# Mutations in a minibinder against an Rrf2 family regulator

Target, an Rrf2 family transcriptional regulator from unclassified Spirochaetota (possibly one domain): MHMSTRGRYGVRLMVALALNYGNGTTLLRDVSRREGISEKYLGQIVIPLKNAGLILSQRGSRGGYALARPPEELTVKDVVEAIEGKIAAVLCVHDPEACARATSCVATQVWKQLSADIERSLSSFTLSGLASQARELAASDPDYQI

Starting binder, 74 residues: REFTEKQRDHGRFLAEHLLSRKQPPTKKDVEGFARFLKDFGPDQLYRKFRSLLEKAKSAADYEAALREILREIQ

Folding the sequences together gives this model.
Amino acid sequence: MHMSTRGRYGVRLMVALALNYGNGTTLLRDVSRREGISEKYLGQIVIPLKNAGLILSQRGSRGGYALARPPEELTVKDVVEAIEGKIAAVLCVHDPEACARATSCVATQVWKQLSADIERSLSSFTLSGLASQARELAASDPDYQI
Amino acid sequence: REFTEKQRDHGRFLAEHLLSRKQPPTKKDVEGFARFLKDFGPDQLYRKFRSLLEKAKSAADYEAALREILREIQ
Repeated sequence: MHMSTRGRYGVRLMVALALNYGNGTTLLRDVSRREGISEKYLGQIVIPLKNAGLILSQRGSRGGYALARPPEELTVKDVVEAIEGKIAAVLCVHDPEACARATSCVATQVWKQLSADIERSLSSFTLSGLASQARELAASDPDYQI
Repeated sequence: REFTEKQRDHGRFLAEHLLSRKQPPTKKDVEGFARFLKDFGPDQLYRKFRSLLEKAKSAADYEAALREILREIQ
């Protein structure tokens, strides 16, 4: 299992919004410049994030995006689930109909435990914590980028 | 302390969003806005909002509290 490009870039976008939280909206072109991600791709990523209620958009000359909640209330799990869907090591963890053998498969307990561990791990990272780390790294190494 | 212009705009934006949704504001929503006021806004505004939330018993009370603060932000 590996994190998709959408998931990785989604986390970087959300950290960029967390860094500016409280100081108005953030333009996608500014995130694009900071993170090296095209505005077009960012525009695709914001759709599921907005639909999940994680970010807000504002139109007009003061347009842009902001987190819908304080950064300490938002986790990497929230971001990844908005973009990738439910976190599971295999499909049958959350859908017993996805595998004809789900009820007789002794390996299911392994995948359920792994999926729970992944969820727990991703939930342990808040956007505020990641933003703080980004500020510290930028202060000590001007070449650092999130 | 006082809001900067950007902080004021951000606060207005958050409050207006919570009031414009189809779903009424939840306790989690208003606690998030209280956190914003604590971190970025005037102490008096934060204390006023906390006082309104302590008396609140319904989503309508949360909406009324948000509208009161939005008036003072403007």

The target site comprised a loop (Y21 to T25), strand residues L56 to Q58 and G64 to L67, and an adjoining stretch carrying R69, P70 and E72. The binder met it with helix 1 (including K6, H10, F13 and H17) and helix 2 (including D29, R35, F36 and F40).

All structures and binding outcomes were predictions, not measurements. Each mutant was built on and compared with the incumbent, the best design up to that point.

## 1. K6G, Q7M and D9K

With K6G, Q7M and D9K in helix 1, predicted affinity was far lower. The binder could not be placed reliably. K6 had rested on target N23, Q7 had grazed the same loop, and D9 had formed a salt bridge with target R62. Charge reversal beside R62 or a helix-weakening glycine may have been responsible.

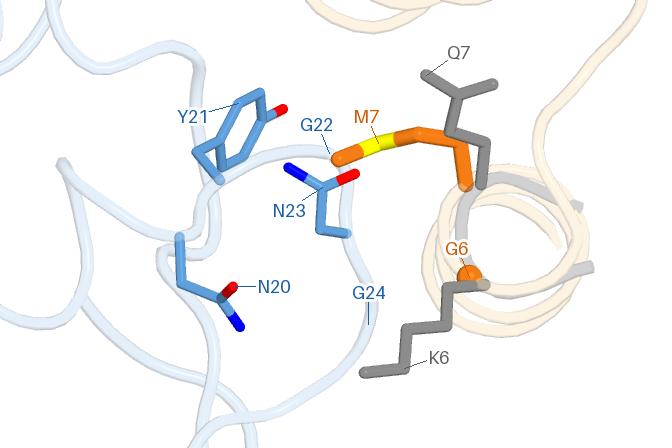
K6G and Q7M laid onto the earlier pose near target N20 to G24, with old side chains gray, new ones orange and target residues blue. These views use one predicted model apiece and draw its polar contacts as dashes; only those that persist from model to model count as bonds in the text.

## 2. K6E

K6E decreased predicted affinity. Glutamate still lay against target N23, but the backbone hydrogen bond to target G24 disappeared. Because that bond involved no side chain, the opposite charge may have acted indirectly, by shifting the helix.

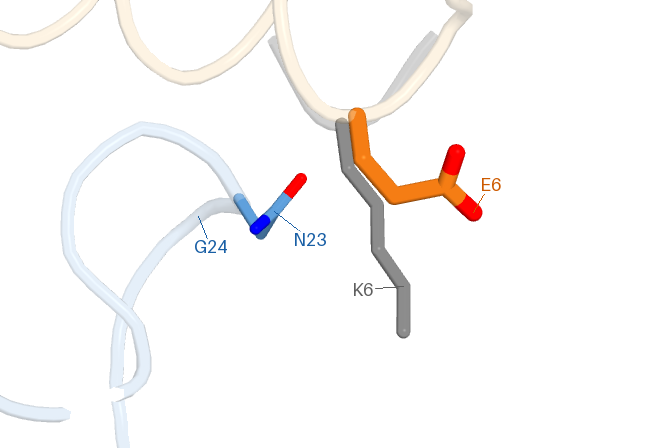
K6E beside target N23 and G24.

## 3. H10L and H17N

The H10L, H17N mutant was far less likely to bind, by the model. No dependable pose emerged. H10 had nestled against the target loop and hydrogen-bonded to the backbone of G22, N23 and G24, which a leucine side chain cannot do. H17 had contacted target L56, so either mutation could have contributed.

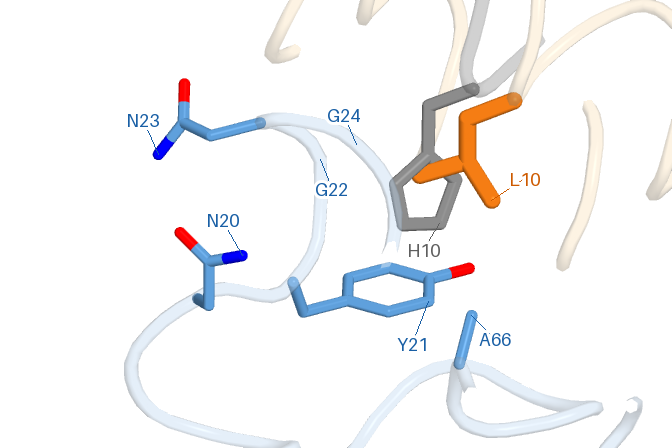
H10L near target N20 to G24 and A66.

## 4. F40Q

Predicted affinity decreased sharply with F40Q in helix 2. Phenylalanine had covered target Y21 and G22, whereas glutamine reached only G22. Binder H10 also lost its hydrogen bond to target N23, and binder F36 left Y21. The ring probably supported its neighbours as well as covering the loop.

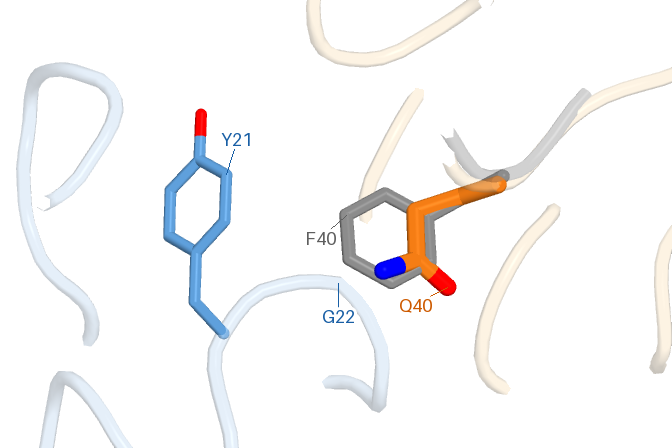
F40Q beside target Y21 and G22.

## 5. D29E

D29E left predicted affinity about the same, and the incumbent stayed. Aspartate in helix 2 had formed a salt bridge with target R69, while the longer glutamate made no persistent contact. That pairing apparently contributed little.

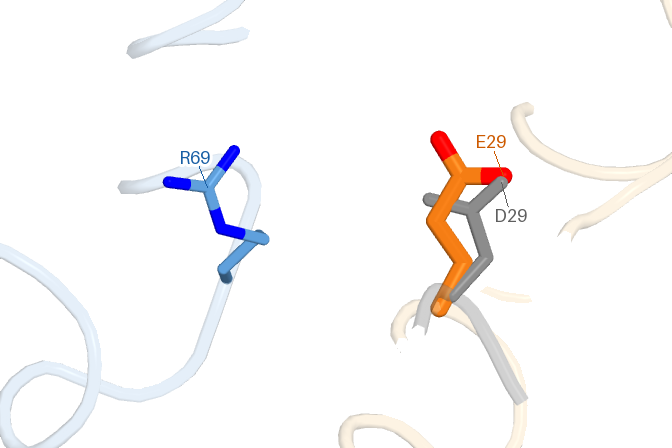
D29E near target R69.

## 6. F36I

For F36I, predicted affinity was much lower. The binder's position became uncertain. F36 had lain on target Y21 and G22, beside binder F40. Isoleucine is also hydrophobic, so the result suggested a need for the size or flat shape of the ring.

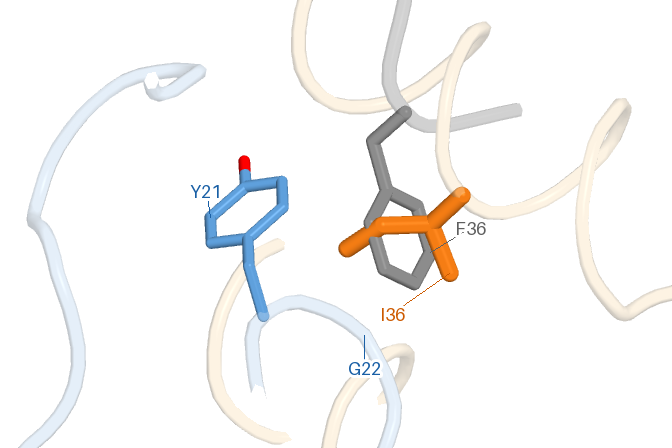
F36I near target Y21 and G22.

## 7. Q7S, F13Q and F40Q

Combining Q7S, F13Q and F40Q greatly decreased predicted affinity. F13 had spanned target T25, L56 to Q58 and A66. Glutamine there touched only Q58, though it added a hydrogen bond. S7 grazed the target loop, Q40 again missed Y21, and the bridge from binder D9 to target R62 was lost. F40Q alone had been very damaging, so the cost of F13Q remained unresolved.

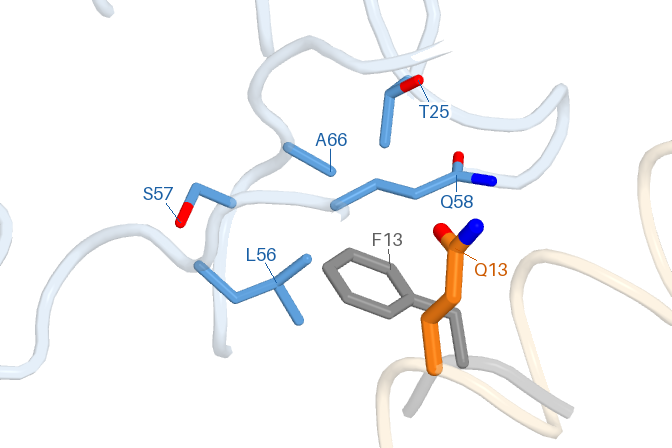
F13Q against target T25, L56 to Q58 and A66.

## 8. F40S

F40S made the design less likely to bind, by the model. Serine only brushed target G22, and binder H10 and F36 lost the same contacts as with F40Q. Both polar replacements pointed to a need for nonpolar bulk, although the contacts did not explain why serine cost less.

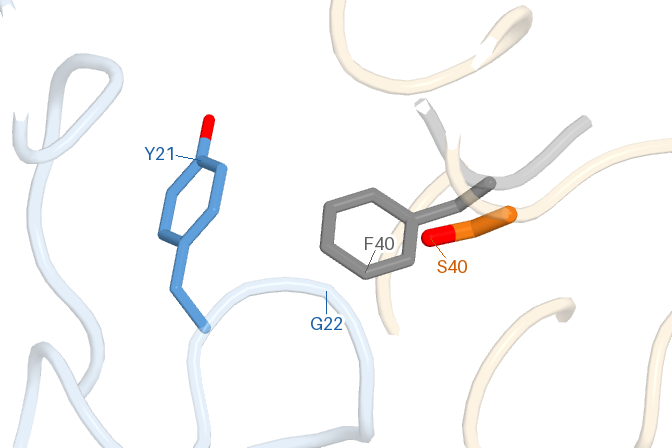
F40S beside target Y21 and G22.

## 9. P25V and Y46D

Predicted affinity increased with P25V and Y46D, and this mutant became the incumbent. Neither binder position, in a loop and in helix 3 respectively, held a lasting target contact before or after. Binder F36 even lost contact with target Y21. An effect on the binder's own fold was possible, but the interface offered no explanation.

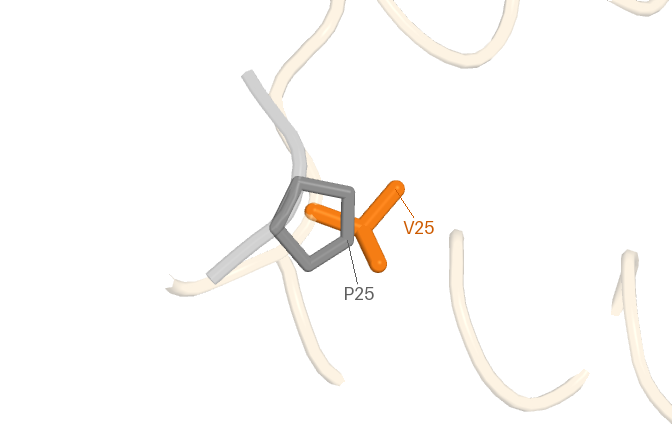
P25V, with no target residue close enough to be drawn.

## 10. K6L and F13H

K6L with F13H gave a far lower predicted affinity. The model found no reliable arrangement for the complex. K6 had touched target N23, and F13 had covered target T25 and L56 to Q58. The smaller, more polar histidine ring may have suited that surface poorly, though K6L could also have been responsible.

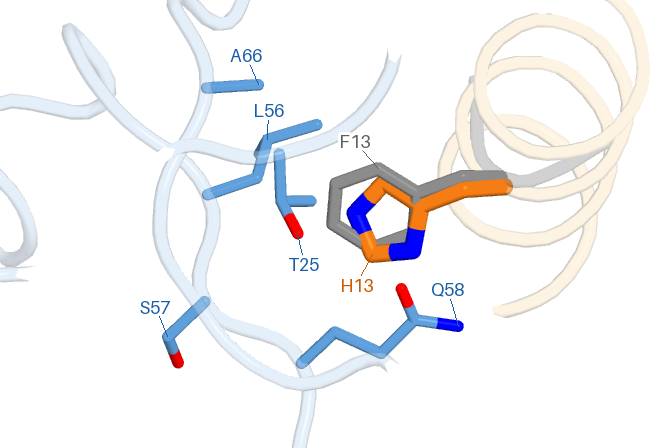
F13H laid onto the earlier pose near target T25, L56 to Q58 and A66.

## 11. F13M, L14E and F40V

A mutant carrying F13M, L14E and F40V was much less likely to bind, by the model. Its placement was uncertain. It gave up the rings facing the target's strands and loop, and put a charge where L14 had lightly contacted target Y21, L56 and L67. Each change could have disturbed nonpolar packing.

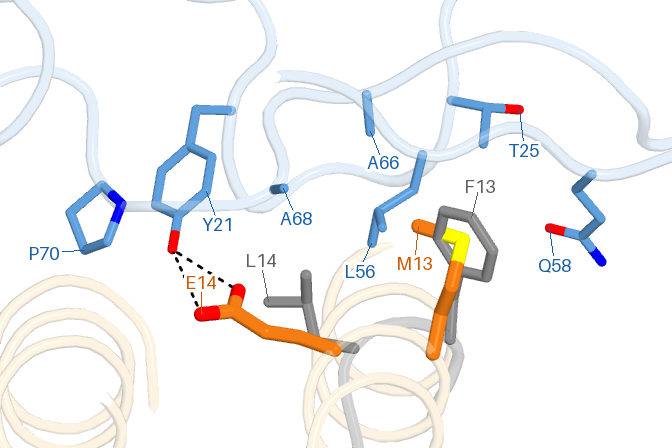
F13M and L14E near target Y21, T25, L56, Q58, A66, A68 and P70.

## 12. H17A

With H17A alone, predicted affinity was higher, and the mutation was carried forward. Histidine had contacted target L56, while alanine met both L56 and Q58. Binder F13 extended onto target G64 and Y65, and binder E16 gained a backbone hydrogen bond to Q58. The small, helix-favoring residue probably let helix 1 settle closer to the strands, outweighing lost salt bridges from binder D9 to target R62 and binder R35 to target E72.

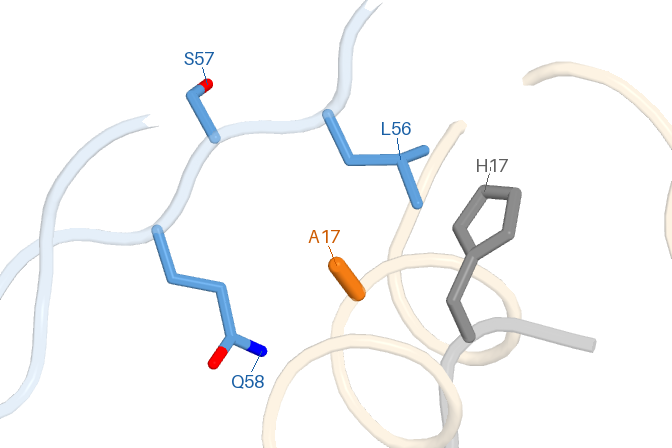
H17A beside target L56, S57 and Q58.

## 13. Q23M

Q23M produced no clear change in predicted affinity and was not kept. This binder loop residue skimmed target K50 and N51, and as methionine also G53. Binder R35 switched its salt bridge from target E73 to E72, and the bond from binder E16 to target Q58 disappeared. The position seemed too peripheral to matter much.

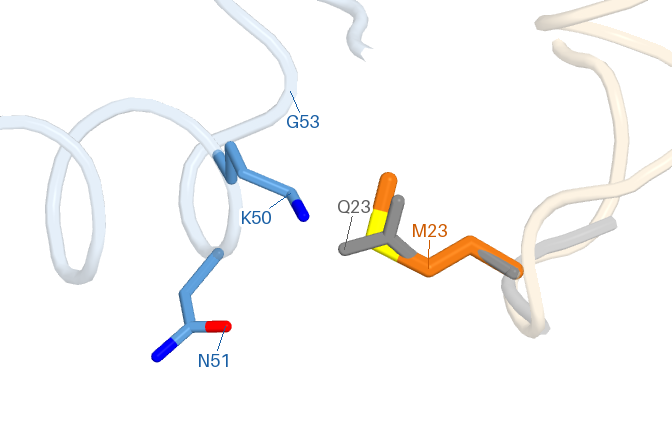
Q23M near target K50, N51 and G53.

## 14. D9Y, H10Q and R12Q

Together, D9Y, H10Q and R12Q decreased predicted affinity. Y9 gained packing on target T25 and R62 and a hydrogen bond to the R62 backbone, while Q12 removed a positive charge near R62. Q10 hydrogen-bonded along the target loop but lacked histidine's packing on Y21 and G22, and binder E16 lost its bond to target Q58. The lost ring packing may have outweighed the gains, but no mutant isolated it.

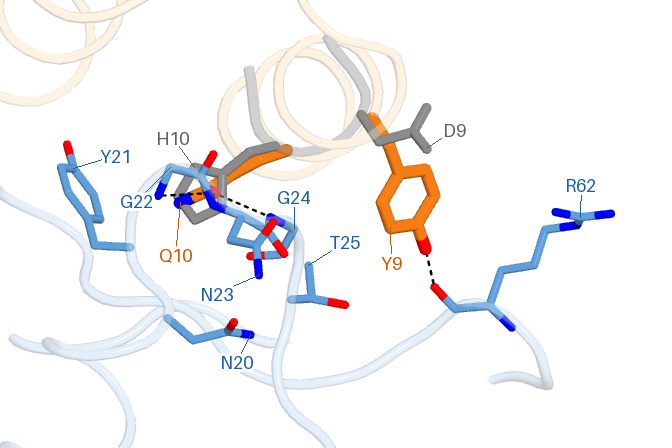
H10Q and D9Y near target N20 to T25 and R62.

## 15. L19A, S20E and Q23M

L19A, S20E and Q23M increased predicted affinity, and all three entered the incumbent. In helix 1, position 19 had no stable target contact either way, and E20 gave up serine's slight contact with target Q58. M23 again skimmed target K50, N51 and G53. Since Q23M alone had been neutral, the other mutations or the combination probably mattered, but the contacts did not show how.

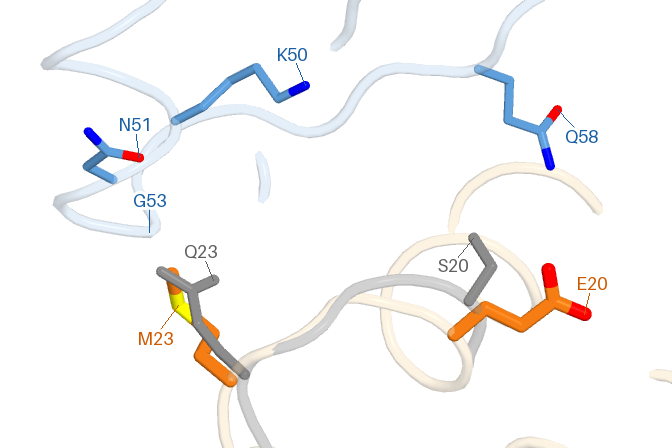
Q23M and S20E near target K50, N51, G53 and Q58.

## 16. F13G and K28R

Predicted affinity was far lower after F13G and K28R. Glycine gave up phenylalanine's broad cover of target T25, L56 to Q58, Y65 and A66, retaining only a glancing contact with Q58. R28 in helix 2 touched target R69 as lysine had, with like charges now close together. Removing the ring was the likelier cause, although the mutations were not separated.

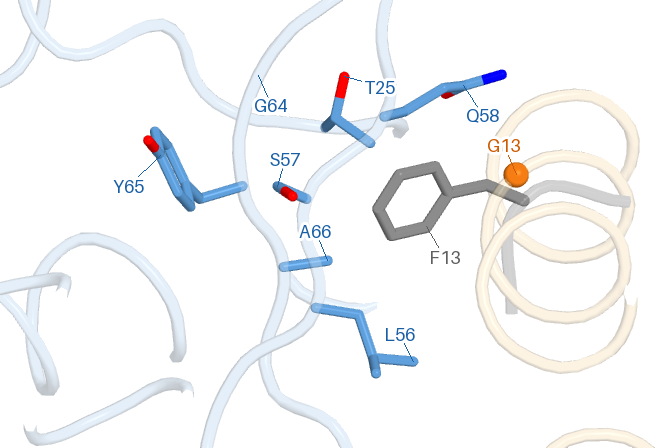
F13G against target T25, L56 to Q58 and G64 to A66.

## Final design and the target's preferences

The best design was mutant 15, carrying H17A, L19A, S20E, Q23M, P25V and Y46D. Its predicted affinity was far higher than the starting binder's, and its interface was modelled with confidence.

Final sequence: REFTEKQRDHGRFLAEALAERKMPVTKKDVEGFARFLKDFGPDQLDRKFRSLLEKAKSAADYEAALREILREIQ

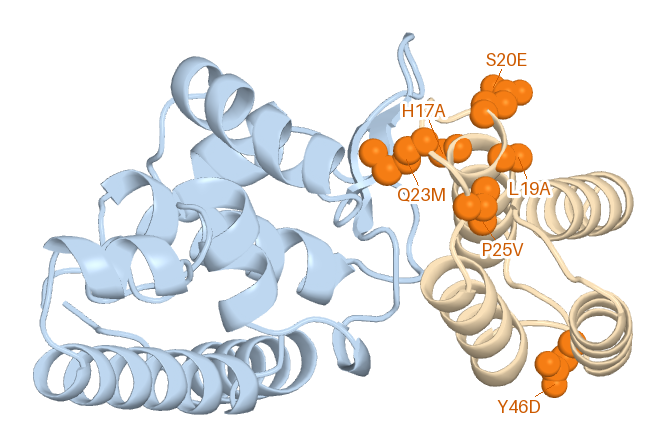
The final complex, with the target pale blue, the binder pale orange and side chains that differ from the start as orange spheres.

The predictions favored aromatic rings at binder positions 36 and 40, over target Y21 and G22, where every single replacement tried was harmful. They also favored F13 across the target strands and H10 for both packing and hydrogen bonding along the loop, although neither was mutated alone. Small alanine was preferred to histidine at binder position 17, facing target L56, and lysine to glutamate at position 6, beside target N23.

Salt bridges to target R62, R69 and E72 appeared individually dispensable. The changes to avoid, by the model, were those that traded the rings at binder positions 10, 13, 36 and 40 for smaller or non-aromatic side chains, even when new hydrogen bonds formed.